# Fitting a nanobody to methylmalonyl-CoA epimerase

This site on methylmalonyl-CoA epimerase poses a problem of mixed chemistry. Leucines, valines and aromatic rings lie among glutamates and basic residues, so a binder must cover greasy surface while leaving charged groups with water or a polar partner.

Target sequence: MDTCIHHIAIAVHDLDAALTFYRDVLGLEVVERRAVPEEGVEIAFLPVGEGKIELLQPLSEEGGVARFLEKRGEGMHHVCLRVSDIEAAMERLRAAGARLLSEEPQVGARGTRYAFIHPKSAHGVLLELYEVAE

Starting nanobody: QWQLVESGGGLVQAGGSLRLSCTASGFTSSNYLMGWYRQTAGNEREWVAFIYSGGGTDYADSVKGRFTISRDNAKNTVYLQMNSLKPEDTAVYYCAAFVYGFYQFEEYWGQGTPVTVSS

Predicted complex (target, then binder):
Amino acid sequence: MDTCIHHIAIAVHDLDAALTFYRDVLGLEVVERRAVPEEGVEIAFLPVGEGKIELLQPLSEEGGVARFLEKRGEGMHHVCLRVSDIEAAMERLRAAGARLLSEEPQVGARGTRYAFIHPKSAHGVLLELYEVAE
Amino acid sequence: QWQLVESGGGLVQAGGSLRLSCTASGFTSSNYLMGWYRQTAGNEREWVAFIYSGGGTDYADSVKGRFTISRDNAKNTVYLQMNSLKPEDTAVYYCAAFVYGFYQFEEYWGQGTPVTVSS
Repeated sequence: MDTCIHHIAIAVHDLDAALTFYRDVLGLEVVERRAVPEEGVEIAFLPVGEGKIELLQPLSEEGGVARFLEKRGEGMHHVCLRVSDIEAAMERLRAAGARLLSEEPQVGARGTRYAFIHPKSAHGVLLELYEVAE
Repeated sequence: QWQLVESGGGLVQAGGSLRLSCTASGFTSSNYLMGWYRQTAGNEREWVAFIYSGGGTDYADSVKGRFTISRDNAKNTVYLQMNSLKPEDTAVYYCAAFVYGFYQFEEYWGQGTPVTVSS
């Protein structure tokens, strides 16, 4: 299986406060920090080995991350796995009885292809599949 | 607020048909999935069918060829046409909707509609 962790996303109330722990105490480097206004979130990526931690702060009281925080508090939002062939991965998952949230891969920014797996198929974790375009 | 309301359940003889309906309100996302699950006493909910936002469908092996899921977008309603019903299809049927994206996952469930298939 040609699969690795792309990122683990963690929802937080305040990105600066979270960085006091992740950057300043744990010693992780922030390689990207930016607002994503169309999604109502500010993000920060911190590499850890071959993968990344992605910290997510809501920009307002609306949006998916704000609702996650209201319902669940701070914590792990999703896990993203990078795969070399997303269509083959989805076919294998479907054949094994996993429930995908889309029939085909969706296309995101910069040509990245992605899909989501229903959390009940993954023991309560929202799993995302990424196929990174080069 | 997302709300799902099912209807169409009831008692039917084996070999008969029923059509379940699920009307969604407050539903405005482009990335979503709707479907049907069913549950018998003492067991976990069992997946029955999905209809994807693009119109594709998928079915559990136990219902393929007998059940058809469809959608009327103008009414925000999803249907489950159940033909050639068997006693083992007896369950409470739940409509579900899953809204997903990079920074969200939300699930919505109806209250369930009982289906009894008598022999």

All structures here are computed models, and all binding outcomes are predictions rather than measurements. Residues are numbered sequentially along each chain, not by an antibody scheme.

The starting nanobody makes most of its contacts through CDR3. It is the first baseline, meaning the best design so far, from which each new design is made and against which it is judged.

## Y52L and F98Q

Y52L with F98Q is predicted to fall far short of the baseline. In the baseline, CDR2 residue Y52 rests on target L101, S102 and E103, while CDR3 residue F98 meets target H118. With both rings gone, the nanobody cannot be placed reliably, and either loss could be responsible.

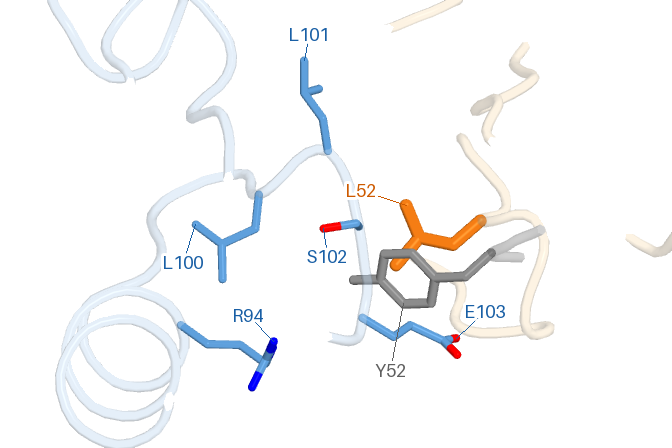
Y52L beside target L101, S102 and E103, with the old side chain gray, the new one orange and target residues blue. In every panel, a dashed line is a polar contact in that particular model; the description keeps to bonds found in a majority of the models.

## Y103I and F105R

At first look, Y103I with F105R seems to hurt predicted binding badly. Binder Y103 lies against target E39, V41, I43, L56 and V65 and hydrogen-bonds to E54. Binder F105 covers target L101, H118, P119 and L126. The variant yields no trustworthy model, but shrinking one ring and putting a charge on a largely nonpolar patch could both be costly.

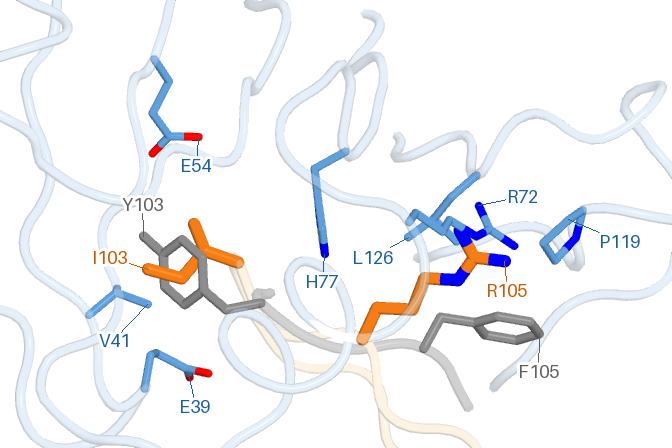
Y103I and F105R with target E39, V41, E54, P119 and L126.

## Y52K and Y103F

One would expect the Y52K, Y103F design to bind far more weakly than the baseline. Lysine replaces the ring on the target's L101–E103 loop, and phenylalanine lacks the hydroxyl that bonds to target E54. Without a dependable structure, this pair alone cannot separate the two effects.

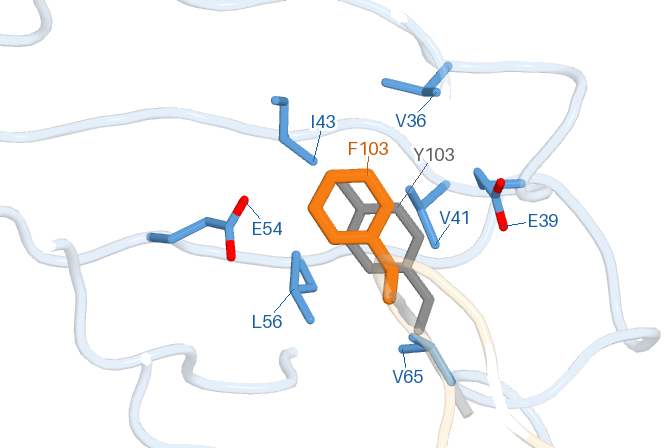
Y103F among target V41, I43, E54 and L56.

## Y103R and F105L

Of the baseline and the Y103R, F105L design, the better predicted binder is the baseline, by far. Arginine could in principle pair with target E54, but it brings charge beside target I43 and L56. Leucine offers target L101 and L126 less surface than a ring. No convincing complex emerges to test either explanation.

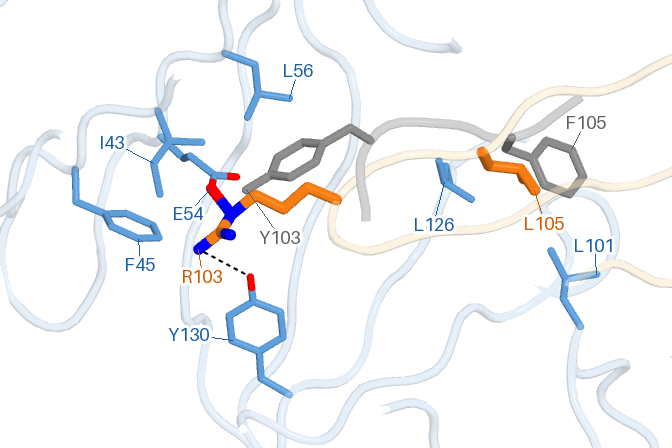
Y103R and F105L near target I43, E54, L56, L101 and L126.

## G54S and F102E

G54S with F102E outperforms the baseline in predicted binding. Binder G54, in CDR2, has no stable contact, whereas serine hydrogen-bonds to target E103. Binder F102 lies against target Y114, E128 and Y130. Glutamate still touches both tyrosines and adds hydrogen bonds to target Y130 and the A109 backbone, while its own backbone bonds to target E39 and Y114.

Elsewhere, framework E44 gains a salt bridge to target K120, binder Y103 switches its hydrogen bond from target E54 to R34, and binder N31 loses its bond to target Q106. The added polar pairing plausibly explains the gain, though neither mutation can claim it alone. Both enter the baseline.

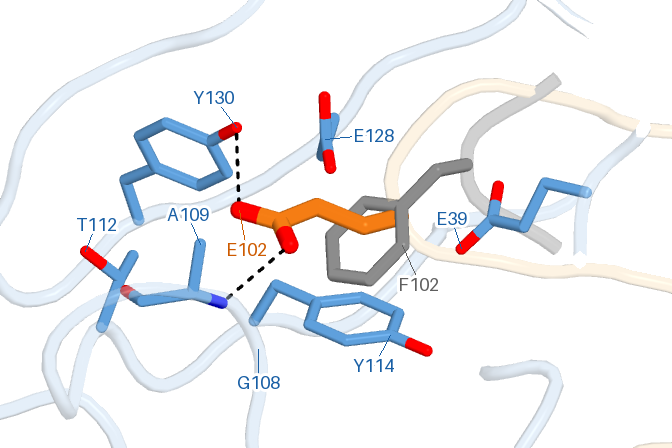
F102E with target E39, A109, Y114, E128 and Y130.

## Y100F and E106D

On a quick reading, Y100F with E106D seems to help modelled binding. In CDR3, F100 keeps the tyrosine's contacts with target L101 and F116 but drops Q106. Binder E106 sits against target G63 and G64, bonding to the G64 backbone, whereas the shorter D106 touches G64 and forms a salt bridge with target R67. A plainer ring on nonpolar surface, a better-placed charge, or both may contribute. The pair is carried forward.

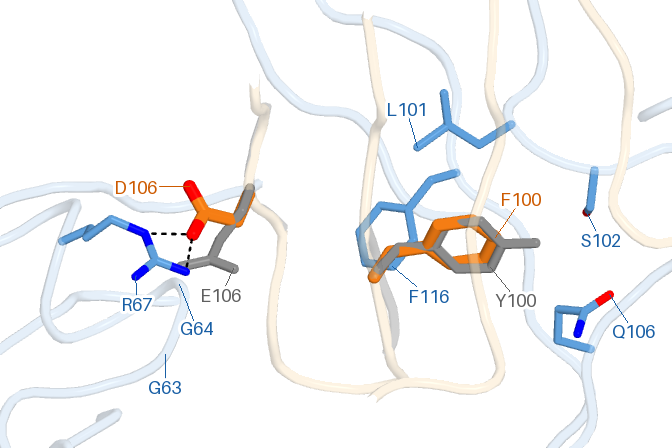
Y100F and E106D with target G64, R67, L101 and F116.

## L33F and Y103K

The L33F, Y103K design is expected to bind more weakly than the baseline. CDR1 position 33 touches target L101 with either side chain. Binder K103 gains a salt bridge to target E54 and a hydrogen bond to Y130, but gives up the tyrosine's contacts with target R34, V36, I43 and L56. The new polar pairs may not repay that lost coverage, although F33 could share the blame.

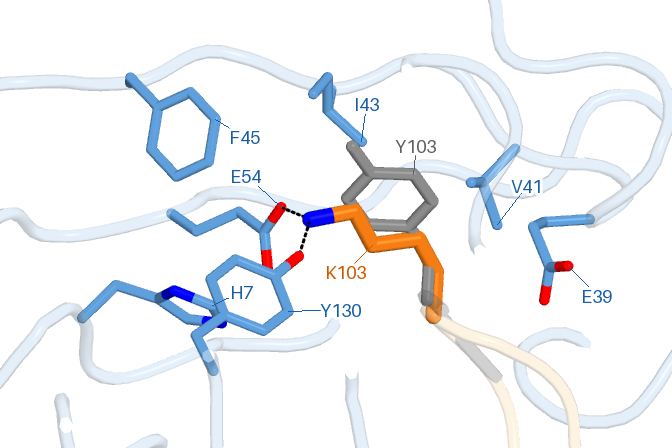
Y103K near target E39, V41, E54 and Y130.

## L33F and F105L

Between the baseline and the L33F, F105L design, the predictions favor the baseline. Binder F33 again touches target L101, while L105 retains target L101 and L126 but loses P119. Binder F98 also leaves target H118, and binder F100 leaves target F116. Enlarging one side chain and shrinking another may disturb the cluster around target L101.

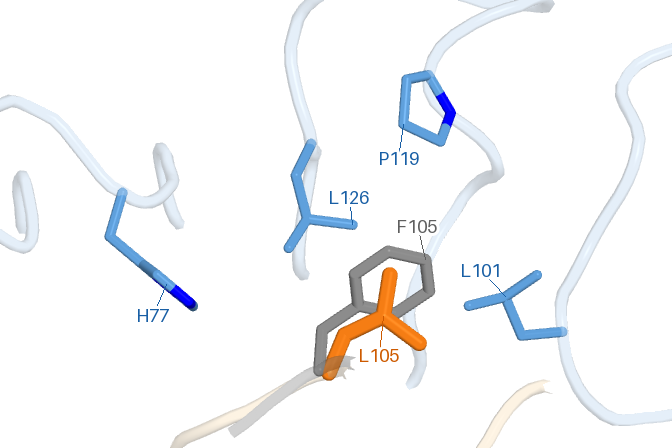
F105L beside target L101, P119 and L126.

## Y52K and D106Q

Y52K with D106Q is computed to underperform the baseline by a wide margin. Binder K52 finds a salt bridge with target E104 but abandons L101, S102 and E103. Binder Q106 still touches target G64 and R67 but, being neutral, loses the salt bridge. One new ion pair apparently cannot replace both the ring contacts and the old ion pair.

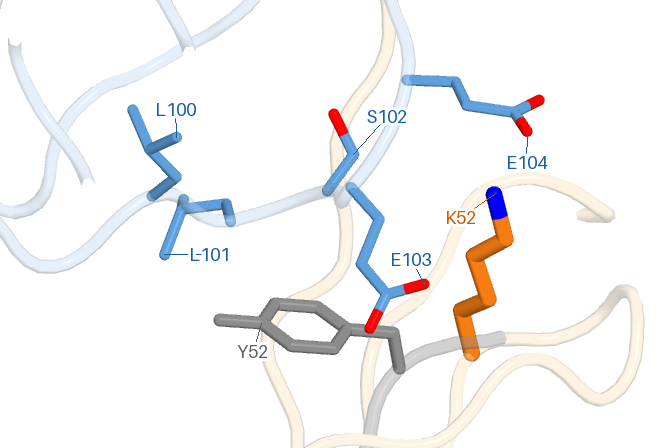
Y52K along target residues L100 to E104.

## G101D and E102H

A first pass suggests that G101D with E102H weakens predicted binding. Binder G101 only grazes target E39, Y114 and F116, and aspartate puts a negative charge near E39. Binder H102 stays against target Y114 and Y130 and bonds to E128, but lacks the glutamate's hydrogen bonds to target E39, Y114 and Y130. Repulsion and lost bonds are both plausible causes.

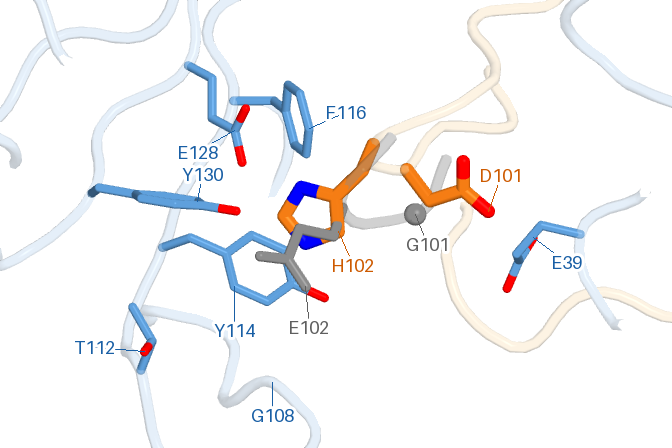
G101D and E102H with target E39, Y114, E128 and Y130.

## Y52A and E102D

One would expect much weaker binding from Y52A with E102D than from the baseline. Alanine removes the ring lying on the target's L101–E103 loop, and aspartate shortens the side chain that reaches target Y130. The modelled placement is too uncertain to show which contacts survive.

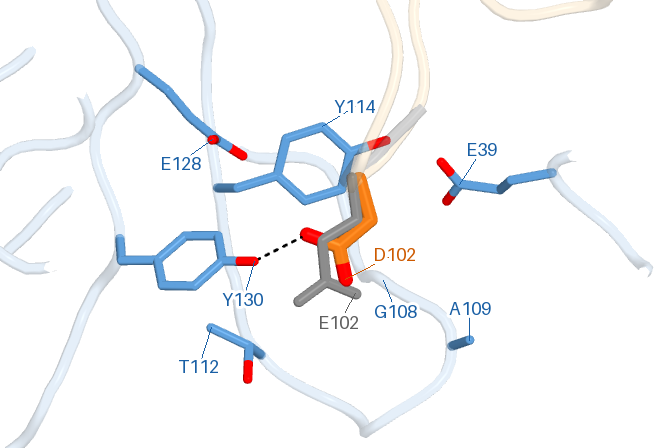
E102D near target E39, Y114 and Y130.

## L33M and Y52R

Of the baseline and the L33M, Y52R design, the stronger predicted binder is the baseline. Binder M33 keeps target L101, while R52 preserves all three of the tyrosine's contacts and adds a hydrogen bond to the target L100 backbone. The contacts do not explain the decline, though holding two flexible side chains still may carry a cost.

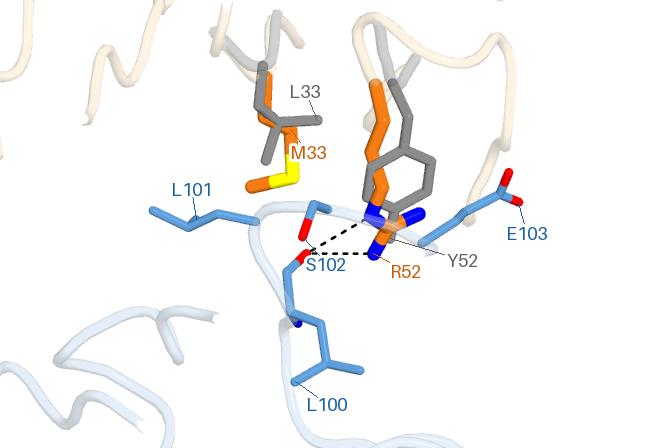
L33M and Y52R beside target L100, L101, S102 and E103.

## N31Q and Y108I

N31Q with Y108I roughly matches the baseline in predicted binding. In CDR1, glutamine loses N31's hydrogen bond to target Y114 and only brushes the surface. In CDR3, isoleucine loses Y108's contact with target R67. These contacts appear to contribute little, and the baseline stays unchanged.

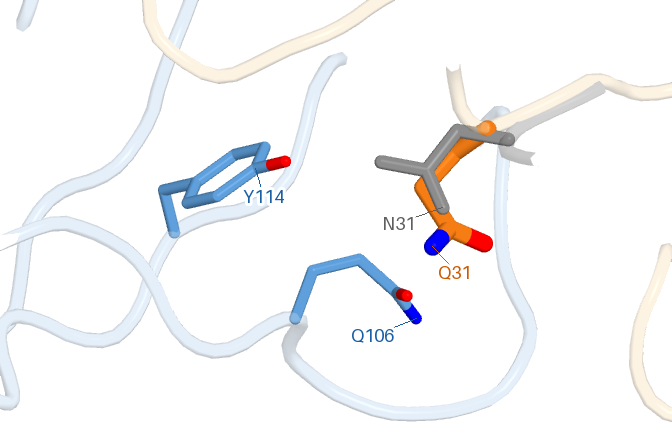
N31Q with target Q106 and Y114.

## Y52V and E102I

At a glance, Y52V with E102I seems to damage modelled binding severely. Valine offers the target's L101–E103 loop less surface than tyrosine, and the isoleucine side chain cannot hydrogen-bond to target Y130 as glutamate does. These remain chemical inferences, since the variant has no credible bound arrangement.

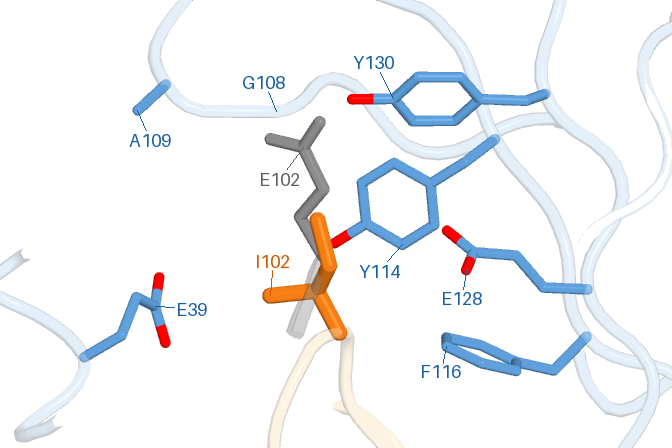
E102I among target E39, Y114, E128 and Y130.

## L33V and Y103F

The L33V, Y103F design is expected to bind more tightly than the baseline. The smaller binder V33 still touches target L101, and binder F98 now reaches that leucine too. Binder F103 loses the hydrogen bond to target R34 but stays against V36, E39, V41, I43, E54 and L56.

Valine may leave room for closer packing, and the ring at 103 seems to matter more than its hydroxyl, though neither effect is isolated. The result also casts suspicion on Y52K in the earlier Y52K, Y103F pair, albeit on a different baseline. L33V and Y103F are both kept.

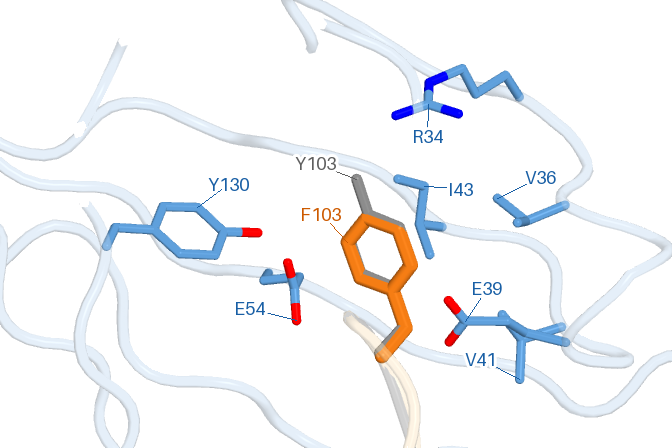
Y103F with target R34, V36, E39, V41, I43 and E54.

## The resulting nanobody

The best design carries L33V, G54S, Y100F, F102E, Y103F and E106D. It is predicted to bind far better than the starting nanobody, and its interface is modelled with confidence.

Final sequence: QWQLVESGGGLVQAGGSLRLSCTASGFTSSNYVMGWYRQTAGNEREWVAFIYSSGGTDYADSVKGRFTISRDNAKNTVYLQMNSLKPEDTAVYYCAAFVFGEFQFDEYWGQGTPVTVSS

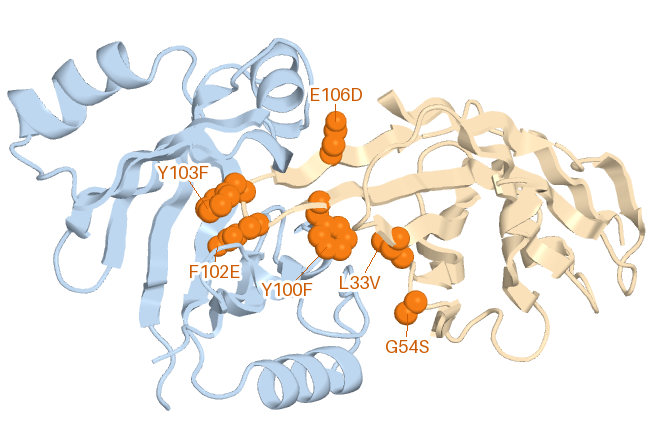
The final complex, with the target pale blue, the nanobody pale orange and the mutated side chains as orange spheres.

## What this target wants from a binder

The predictions favor an aromatic core. Binder Y52, F98, F100 and F105 gather around target L101, joined by a compact V33, while binder F103 covers the target patch formed by V36, V41, I43 and L56.

Around that core they favor well-placed polar groups: serine at binder position 54 for target E103, glutamate at 102 for target Y130, and aspartate at 106 for target R67. Binder positions 31 and 108 appear more forgiving.

The predictions argue against removing the rings at binder positions 52, 103 and 105, even where a salt bridge is on offer. Designs that replace binder E102, put phenylalanine or methionine at 33, or add an acid at 101 also fare worse. Because the mutations come in pairs, the firmest lessons are those that recur: keep the rings on the nonpolar patches, and arrange polar partners around them.